Designing a nanobody against ferritin heavy chain

Target, ferritin heavy chain: MQFLNQKTKDYLGKLFLHEMRNAYIYSYVSSYLATIGLEHFAEFFKLRSHEEFKHSEWVREFCEEKNILLDFGSPIEGFDYDLSLQPISAFTQLAYDVEMETNKLWDLFFKMVYEEGNSPLLITLAIKFQDEQNEETKWATDLMDYAENLGDDKSQWQRFDTSFDPHKYDA

Starting nanobody, numbered sequentially along the chain: DVQLVESGGGVVQPGGSLRLSCVASGYTNFINQIGWYRQAPGKEREKVAHIRTPTRIDYADSAKGRFTISRDESKNTVYLQMNSLRPEDTAAYYCRAWSTLRRLDYWGQGTLVTVSS

Predicted starting complex, target first:
């Protein structure tokens, strides 16, 4: 019926929760940006939150197609970082950190799957997510570049926000 | 767990130099912030330098131009090169590794730097 070992199933559960947690974090970022008047960036992160939820669904659906129930036993790990106590550009670093951590987890998944001699379907899943992470890395890096250019001047961010397209990185 | 071991402290004359090292071991996959802090007797612990991904470095005003933080990822080691040392730099120096994303915050045991003539 299924050929996934327990180590692989455990890792898929971690990846599912990680993507769900990314959706949570980006919803928080969106909310914060809205409260400080960066409405286009707030919409952008709302959209990114929805995309992270879709990523969690990809993991869950892969398992469902094989009649495997993911173990959601652990609650989503809490998040303590307070953007209101940081310079205005800090949200760009936070997003970059999220995407780089996600890259590391999927790279580790690929390594595990490759070393264990697992099925081509698991390798294909890993490649699908790594390809998606290229797009995530692109926008996260662009935001860091904006922060480098704008610094922490709220007025400069507010002016840039009005011209920023929330859908710039939509497929 | 992550373990941080500092080394390189000692006694040096004003104007001298020291290089501190912090070697990290254990599960470091979720660490995205590494830095140096110091605490002089009777004072609050204060930032000296942070190194953040990808290449952002942040120095306290007192360290700018004299201290350099650097990282050798192949050795899981972070360095603090301290030049033009002054008596007010005398403190215990601590390495810190933490995450902005996870509830992970680790401190080393510290290494003492004494700057005296």
């Amino acid at each position: 019926m299924q050929f996934l070992n327990q180590k692989t199933k455990d890792y898929l559960g971690k990846l599912f929760l990680h993507e769900m947690r990314n959706a949570y974090i980006y919803s928080y970022v969106s909310s914060y940006l809205a409260t400080i008047g960066l409405e286009h960036f707030a919409e952008f992160f709302k959209l990114r939150s929805h995309e992270e939820f879709k990523h969690s669904e990809w993991v869950r659906e892969f398992c469902e197609e094989k009649n495997i129930l993911l173990d959601f036993g652990s609650p989503i790990e809490g998040f303590d970082y307070d953007l209101s106590l940081q310079p205005i550009s800090a949200f760009t670093q936070l997003a970059y950190d999220v995407e780089m951590e996600t890259n590391k987890l999927w790279d580790l998944f690929f390594k595990m799957v490759y070393e264990e001699g697992n099925s081509p379907l698991l390798i294909t899943l890993a490649i699908k997510f790594q390809d998606e992470q290229n797009e995530e890395t692109k926008w996260a890096t662009d935001l860091m570049d904006y922060a480098e250019n704008l610094g922490d001047d709220k007025s400069q961010w507010q002016r840039f926000d009005t011209s920023f397209d929330p859908h710039k990185y939509d497929a | 767990d992550v373990q941080l071991v500092e080394s390189g402290g000692g006694v040096v004359q004003p104007g001298g130099s020291l290089r501190l090292s912090c070697v990290a071991s254990g599960y470091t996959n979720f660490i995205n912030q590494i830095g140096w802090y110091r605490q002089a007797p009777g004072k609050e612990r204060e930032k000296v330098a942070h190194i953040r991904t990808p290449t952002r470095i942040d120095y306290a005003d007192s360290a700018k131009g004299r201290f350099t933080i650097s990282r050798d990822e192949s050795k899981n080691t972070v360095y603090l090169q301290m030049n033009s040392l002054r008596p007010e730099d005398t403190a215990a120096y601590y390495c810190r590794a933490w995450s902005t994303l996870r509830r992970l915050d680790y401190w080393g045991q510290g290494t003492l730097v004494t700057v005296s003539s």

All structures and binding outcomes here are computed predictions rather than measurements.

1. Our template, the best design so far, is the starting nanobody. Its F30 in CDR1 rests on target E101 and L105, and its R56 in CDR2 forms a salt bridge with target E148. Should we expect F30R with R56E to boost binding? Prediction: no, expect a steep decline. No reliable pose emerges, so the template stays. An acid facing E148 may be repelled, but the loss of the ring at 30 could also contribute.

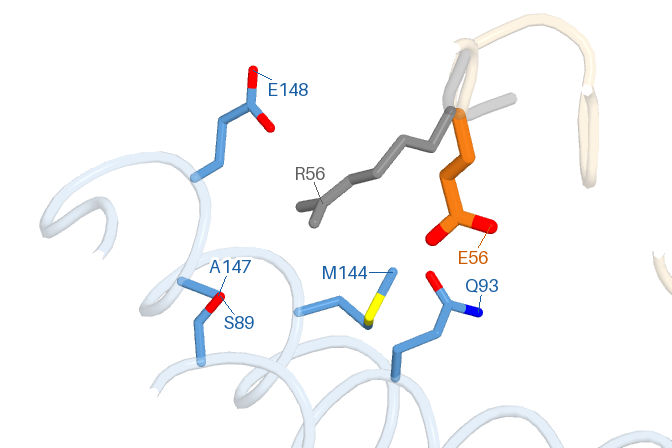
R56E laid onto the template's pose near target M144 and E148, with the old side chain gray, the new one orange and target residues blue. These views use one predicted model apiece and draw its polar contacts as dashes; the text follows the consensus of the predictions, so the two can differ.

2. Next come F30A, I31L, N32K and R102K. Beside F30, I31 has no stable contact and N32 grazes target D97. In CDR3, R102 hydrogen-bonds to target H18, lies against the like-charged R21 and forms salt bridges with E77 and E101. What verdict describes the consequence for binding? Prediction: decline, and a large one. The model cannot place this variant confidently. Lysine keeps the charge but may not bridge partners as arginine's broad guanidinium does, though no mutation is isolated here.

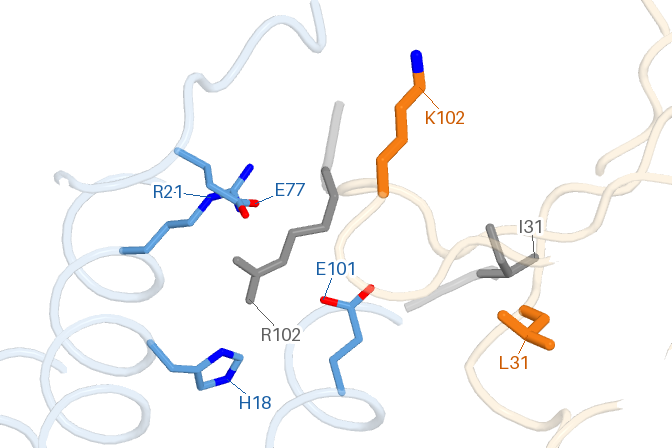
R102K and I31L, with target H18, R21, E77 and E101.

3. Binder N32 skims target D97, P54 in CDR2 rests on Y96, and T100 in CDR3 touches Y81 and hydrogen-bonds to D97. Binder L101 nestles against target D97, V98 and E101, its backbone bonded to R21. How would binding shift with N32Q, P54L, T100S and L101N? Prediction: it would likely weaken greatly. The pose becomes uncertain. Asparagine puts a polar amide where leucine covers helix surface, one plausible cost among several.

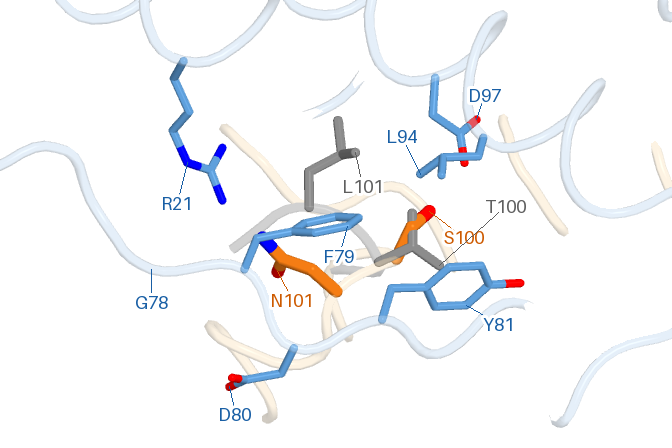
L101N and T100S laid onto the template's pose, near target R21, Y81, L94 and D97.

4. Binder T53 in CDR2 only brushes target Q93 and Y96, while L101 sits against D97, V98 and E101. Could you say whether T53L with L101I is a favourable change? Prediction: no, unfavourable. Again there is no dependable pose. Isoleucine is as hydrophobic as leucine but branches nearer the backbone, so shape may matter at 101. Alternatively, leucine may be too bulky at 53.

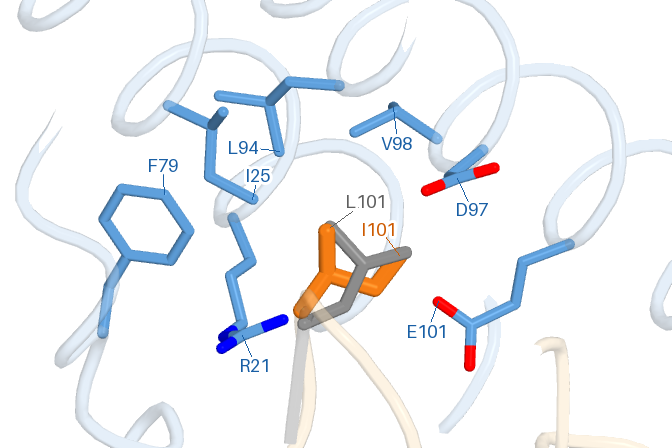
L101I, with target R21, I25, L94, V98 and E101.

5. In CDR1, N29 just reaches target K104 and L108, F30 lies on E101 and L105, and Q33 makes no lasting contact. T53 remains at the margin. Might a variant with N29F, F30S, Q33V and T53S bind more poorly? Prediction: no, binding should be similar. F29 now spreads over target E101, K104, L105 and L108, with a backbone hydrogen bond to K104, and S30 hydrogen-bonds to E101. V33 and S53 make no steady contact. In CDR3, T100 leaves target Y81 and R103 loses its backbone bond to E77. Gains and losses may cancel, and the template is unchanged.

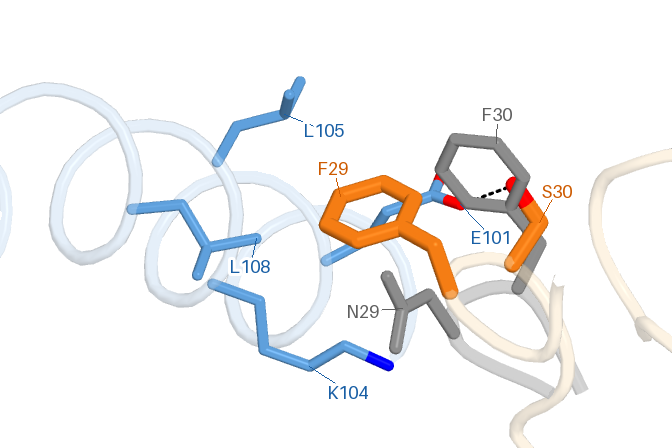
N29F and F30S, with target E101, K104, L105 and L108.

6. Binder N29 and F30 face the helix carrying target K104 and L105. W98 in CDR3 has no regular contact, while R102 links target H18, E77 and E101. How would you characterise the effect of N29D, F30P, W98E and R102N? Prediction: strongly unfavourable; binding suffers. No convincing complex forms. Adding acids and removing an arginine probably suits this acidic surface badly, and proline may distort CDR1.

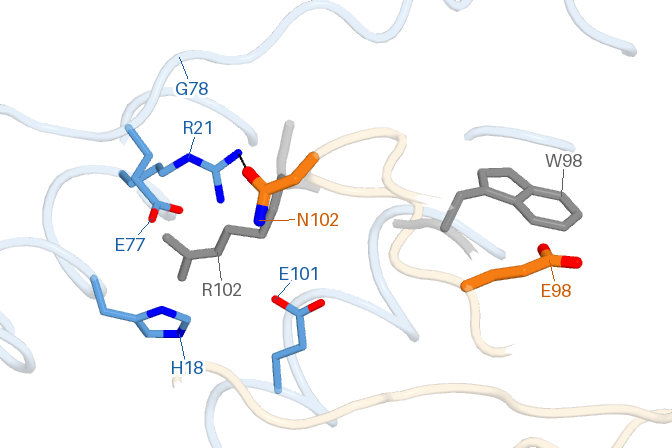
R102N and W98E, with target H18, R21, E77 and E101.

7. Binder N29 still only grazes target K104 and L108, F30 covers E101 and L105, and R56 pairs with E148. Should we expect N29F, F30Y and R56Y to boost binding? Prediction: yes, a boost is likely. F29 lies across target K104, L105 and L108 and bonds to K104 through its backbone. Y30 keeps a ring on E101 and adds a hydrogen bond to K14, while Y56 trades the salt bridge for packing against Y96 and M144. The rings probably bury more nonpolar surface, though their shares cannot be separated. This variant becomes the template.

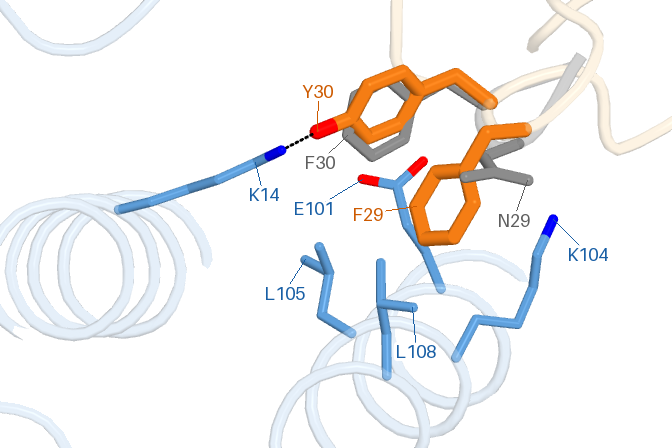
N29F and F30Y, with target K14, E101, K104, L105 and L108.

8. Binder I34 in CDR1 has no steady contact, and T55 in CDR2 lightly touches target Y96. What verdict sums up the effect of I34M with T55R on binding? Prediction: improvement. R55 forms salt bridges with target D145 and E148, although P54 slips off Y96. M34 stays out of contact. Charge pairing is the likeliest explanation, but methionine could help indirectly. Both mutations join the template.

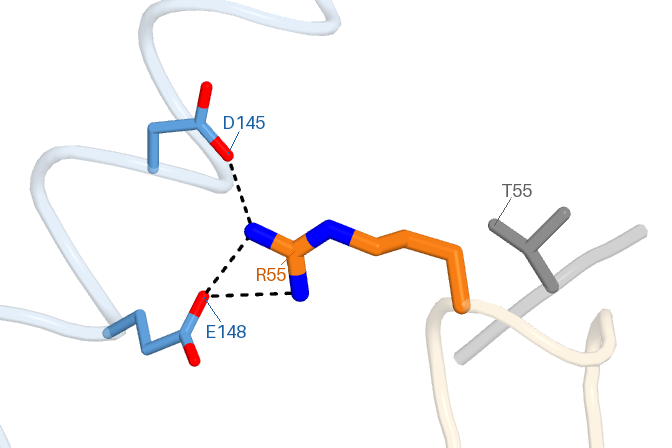
T55R, with the old binder laid onto the new pose, beside target D145 and E148.

9. Binder F29 now rests on target K104 and L105, and Y56 on Y96 and M144. T100 touches Y81 and bonds to D97, while R103 in CDR3 holds a target loop through E77, G78 and a salt bridge with D80. How would binding shift with F29Y, Y56R, T100D and R103G? Prediction: it would likely weaken sharply. The variant has no trustworthy pose and is set aside. Aspartate at 100 would face target D97, suggesting repulsion, and the ring at 56 is lost too. We learn little about F29Y itself.

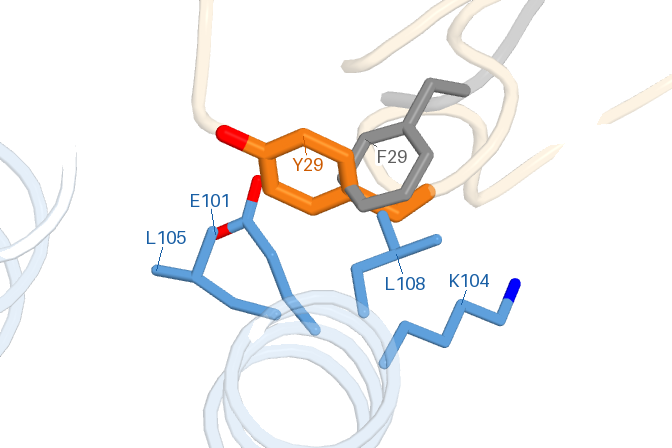
F29Y, with target E101, K104, L105 and L108.

10. In this template, N32 sits against target D97, and L101 against D97, V98 and E101. May I ask whether N32H with L101K is favourable? Prediction: no, highly unfavourable. The model settles on no clear pose. Nearby acids might seem to welcome lysine, but its charge could be partly buried near target V98 and R21. Histidine may also crowd D97.

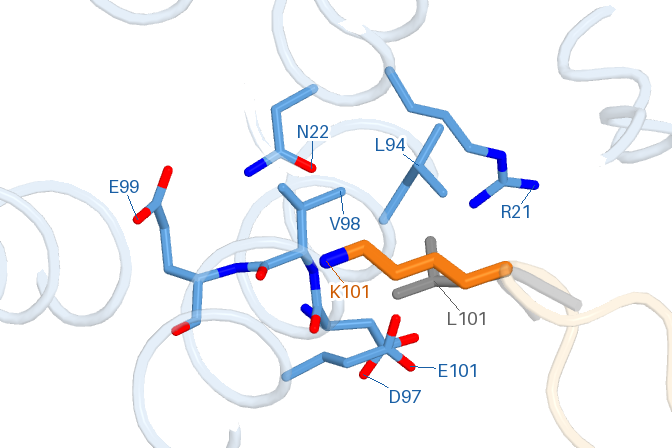
L101K laid onto the template's pose, near target R21, D97, V98 and E101.

11. Binder Q33 and I57, the latter in CDR2, make no stable contact, and T53 brushes target Y96. R103 engages target E77, G78 and D80. Might Q33V, T53S, I57T and R103N together make binding poorer? Prediction: no, it should improve. N103 merely grazes E77, S53 still brushes Y96, and V33 and T57 remain out of contact. Elsewhere, Y56 gains a hydrogen bond to target D145 and T100 leaves Y81. These contacts do not readily explain the gain, but the D80 salt bridge appears dispensable. This is the new template.

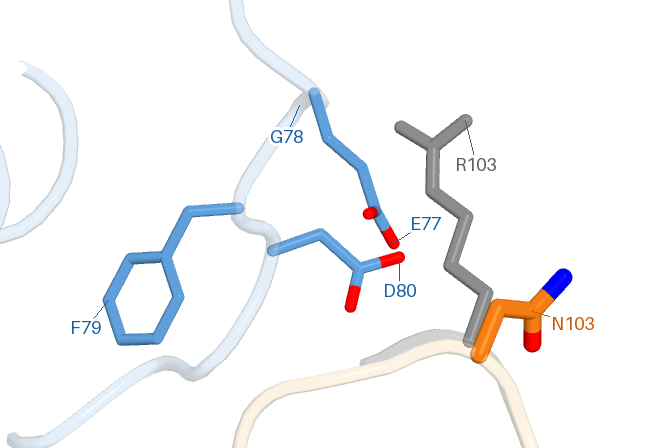
R103N beside target E77, G78, F79 and D80.

12. In CDR2, R52 lies along target Q93, Y96 and D97, forming a salt bridge with D97. R55 pairs with D145, Y56 contacts Y96, M144 and D145, and CDR3's R102 bridges H18, E77 and E101. How would you characterise R52N, R55E, Y56R and R102A? Prediction: very unfavourable; binding suffers. No credible pose remains, and the template stands. The likely cause is stripping away arginines that pair with target acids while pointing a glutamate at D145.

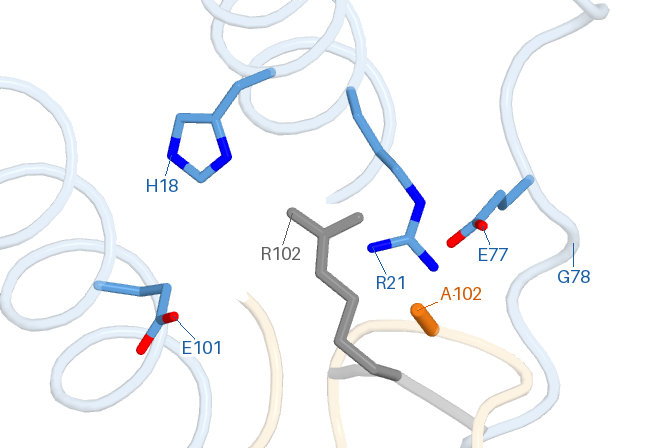
R102A, with target H18, R21, E77 and E101.

13. Binder R52 and Y56 both lean on target Y96, reaching D97 and D145 respectively. T100 bonds to D97, and N103 skims E77. Should we expect a boost from R52H, Y56V, T100N and N103H? Prediction: no, expect a large decline. H52 hydrogen-bonds to target Q93 and D97 but lacks the salt bridge and the Y96 contact, and V56 only grazes Q93. N100 keeps the D97 bond and touches Y81, while H103 engages E77, G78 and D80. Extra contacts with the target's loop apparently cannot offset the losses on its helices, so the template stays.

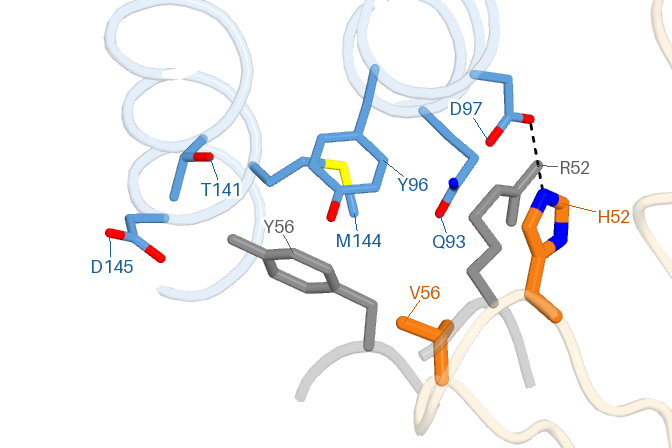
R52H and Y56V, with target Q93, Y96, D97, M144 and D145.

14. Binder N32 and R52 both meet target D97, and R52 also covers Q93 and Y96. Which verdict describes binding after N32Y with R52S? Prediction: decline, a severe one. The complex cannot be modelled with confidence. Serine has neither arginine's reach nor its charge, and tyrosine may not fit at 32. Either could be responsible.

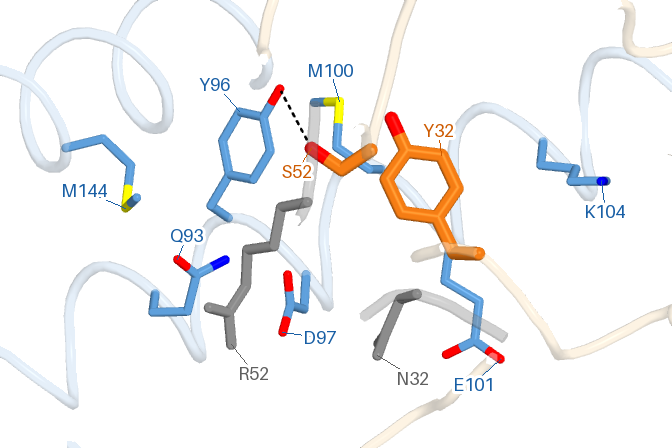
R52S and N32Y, with target Q93, Y96, D97 and E101.

15. Binder Y30 bonds to target K14 and rests on E101, while N32, R52 and L101 gather around D97. How would binding shift with Y30M, N32A, R52L and L101R? Prediction: it would likely weaken drastically. No firm pose is found, and the template is kept. Leucine at 52 cannot pair with D97, and arginine at 101 may be too large and too close to target R21.

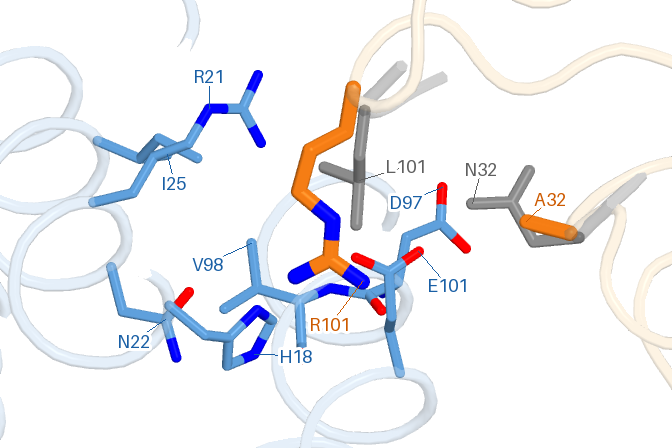
L101R and N32A laid onto the template's pose, near target R21, D97, V98 and E101.

The best design overall is variant 11, which has a confidently modelled interface and is predicted to bind far better than the start. It carries N29F, F30Y, Q33V, I34M, T53S, T55R, R56Y, I57T and R103N.

Final sequence: DVQLVESGGGVVQPGGSLRLSCVASGYTFYINVMGWYRQAPGKEREKVAHIRSPRYTDYADSAKGRFTISRDESKNTVYLQMNSLRPEDTAAYYCRAWSTLRNLDYWGQGTLVTVSS

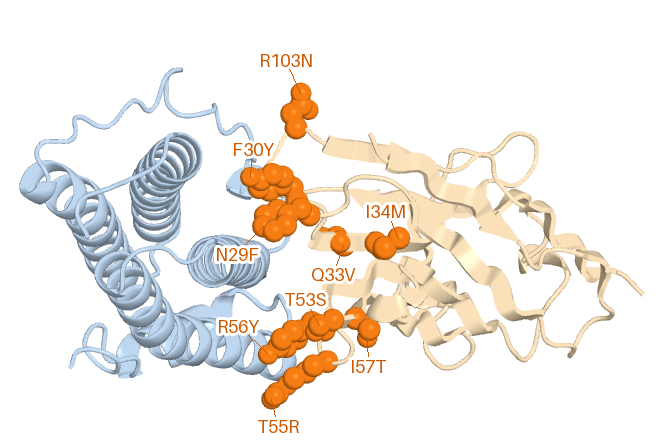
The final complex, with the target pale blue, the binder pale orange and side chains that differ from the start as orange spheres.

So what does this target want? The predictions favor aromatic rings on its helices: binder F29 over target K104, L105 and L108, Y30 at E101 and K14, and Y56 on Y96 and M144 with a bond to D145. They favor arginines facing its acids: binder R52 at D97, R55 at D145, and R102 between E77 and E101. Around target D97, they favor compact polar N32 and T100, with leucine at binder position 101 against V98. The salt bridge from binder position 103 to target D80 seems optional.

The predictions argue against placing acids opposite the target's acids, introducing charge at binder position 101, or replacing N32, R52 or R102. Every variant that altered 32, 52, 101 or 102 is predicted to bind worse, although each also carried other mutations, so the case for any single residue remains an inference.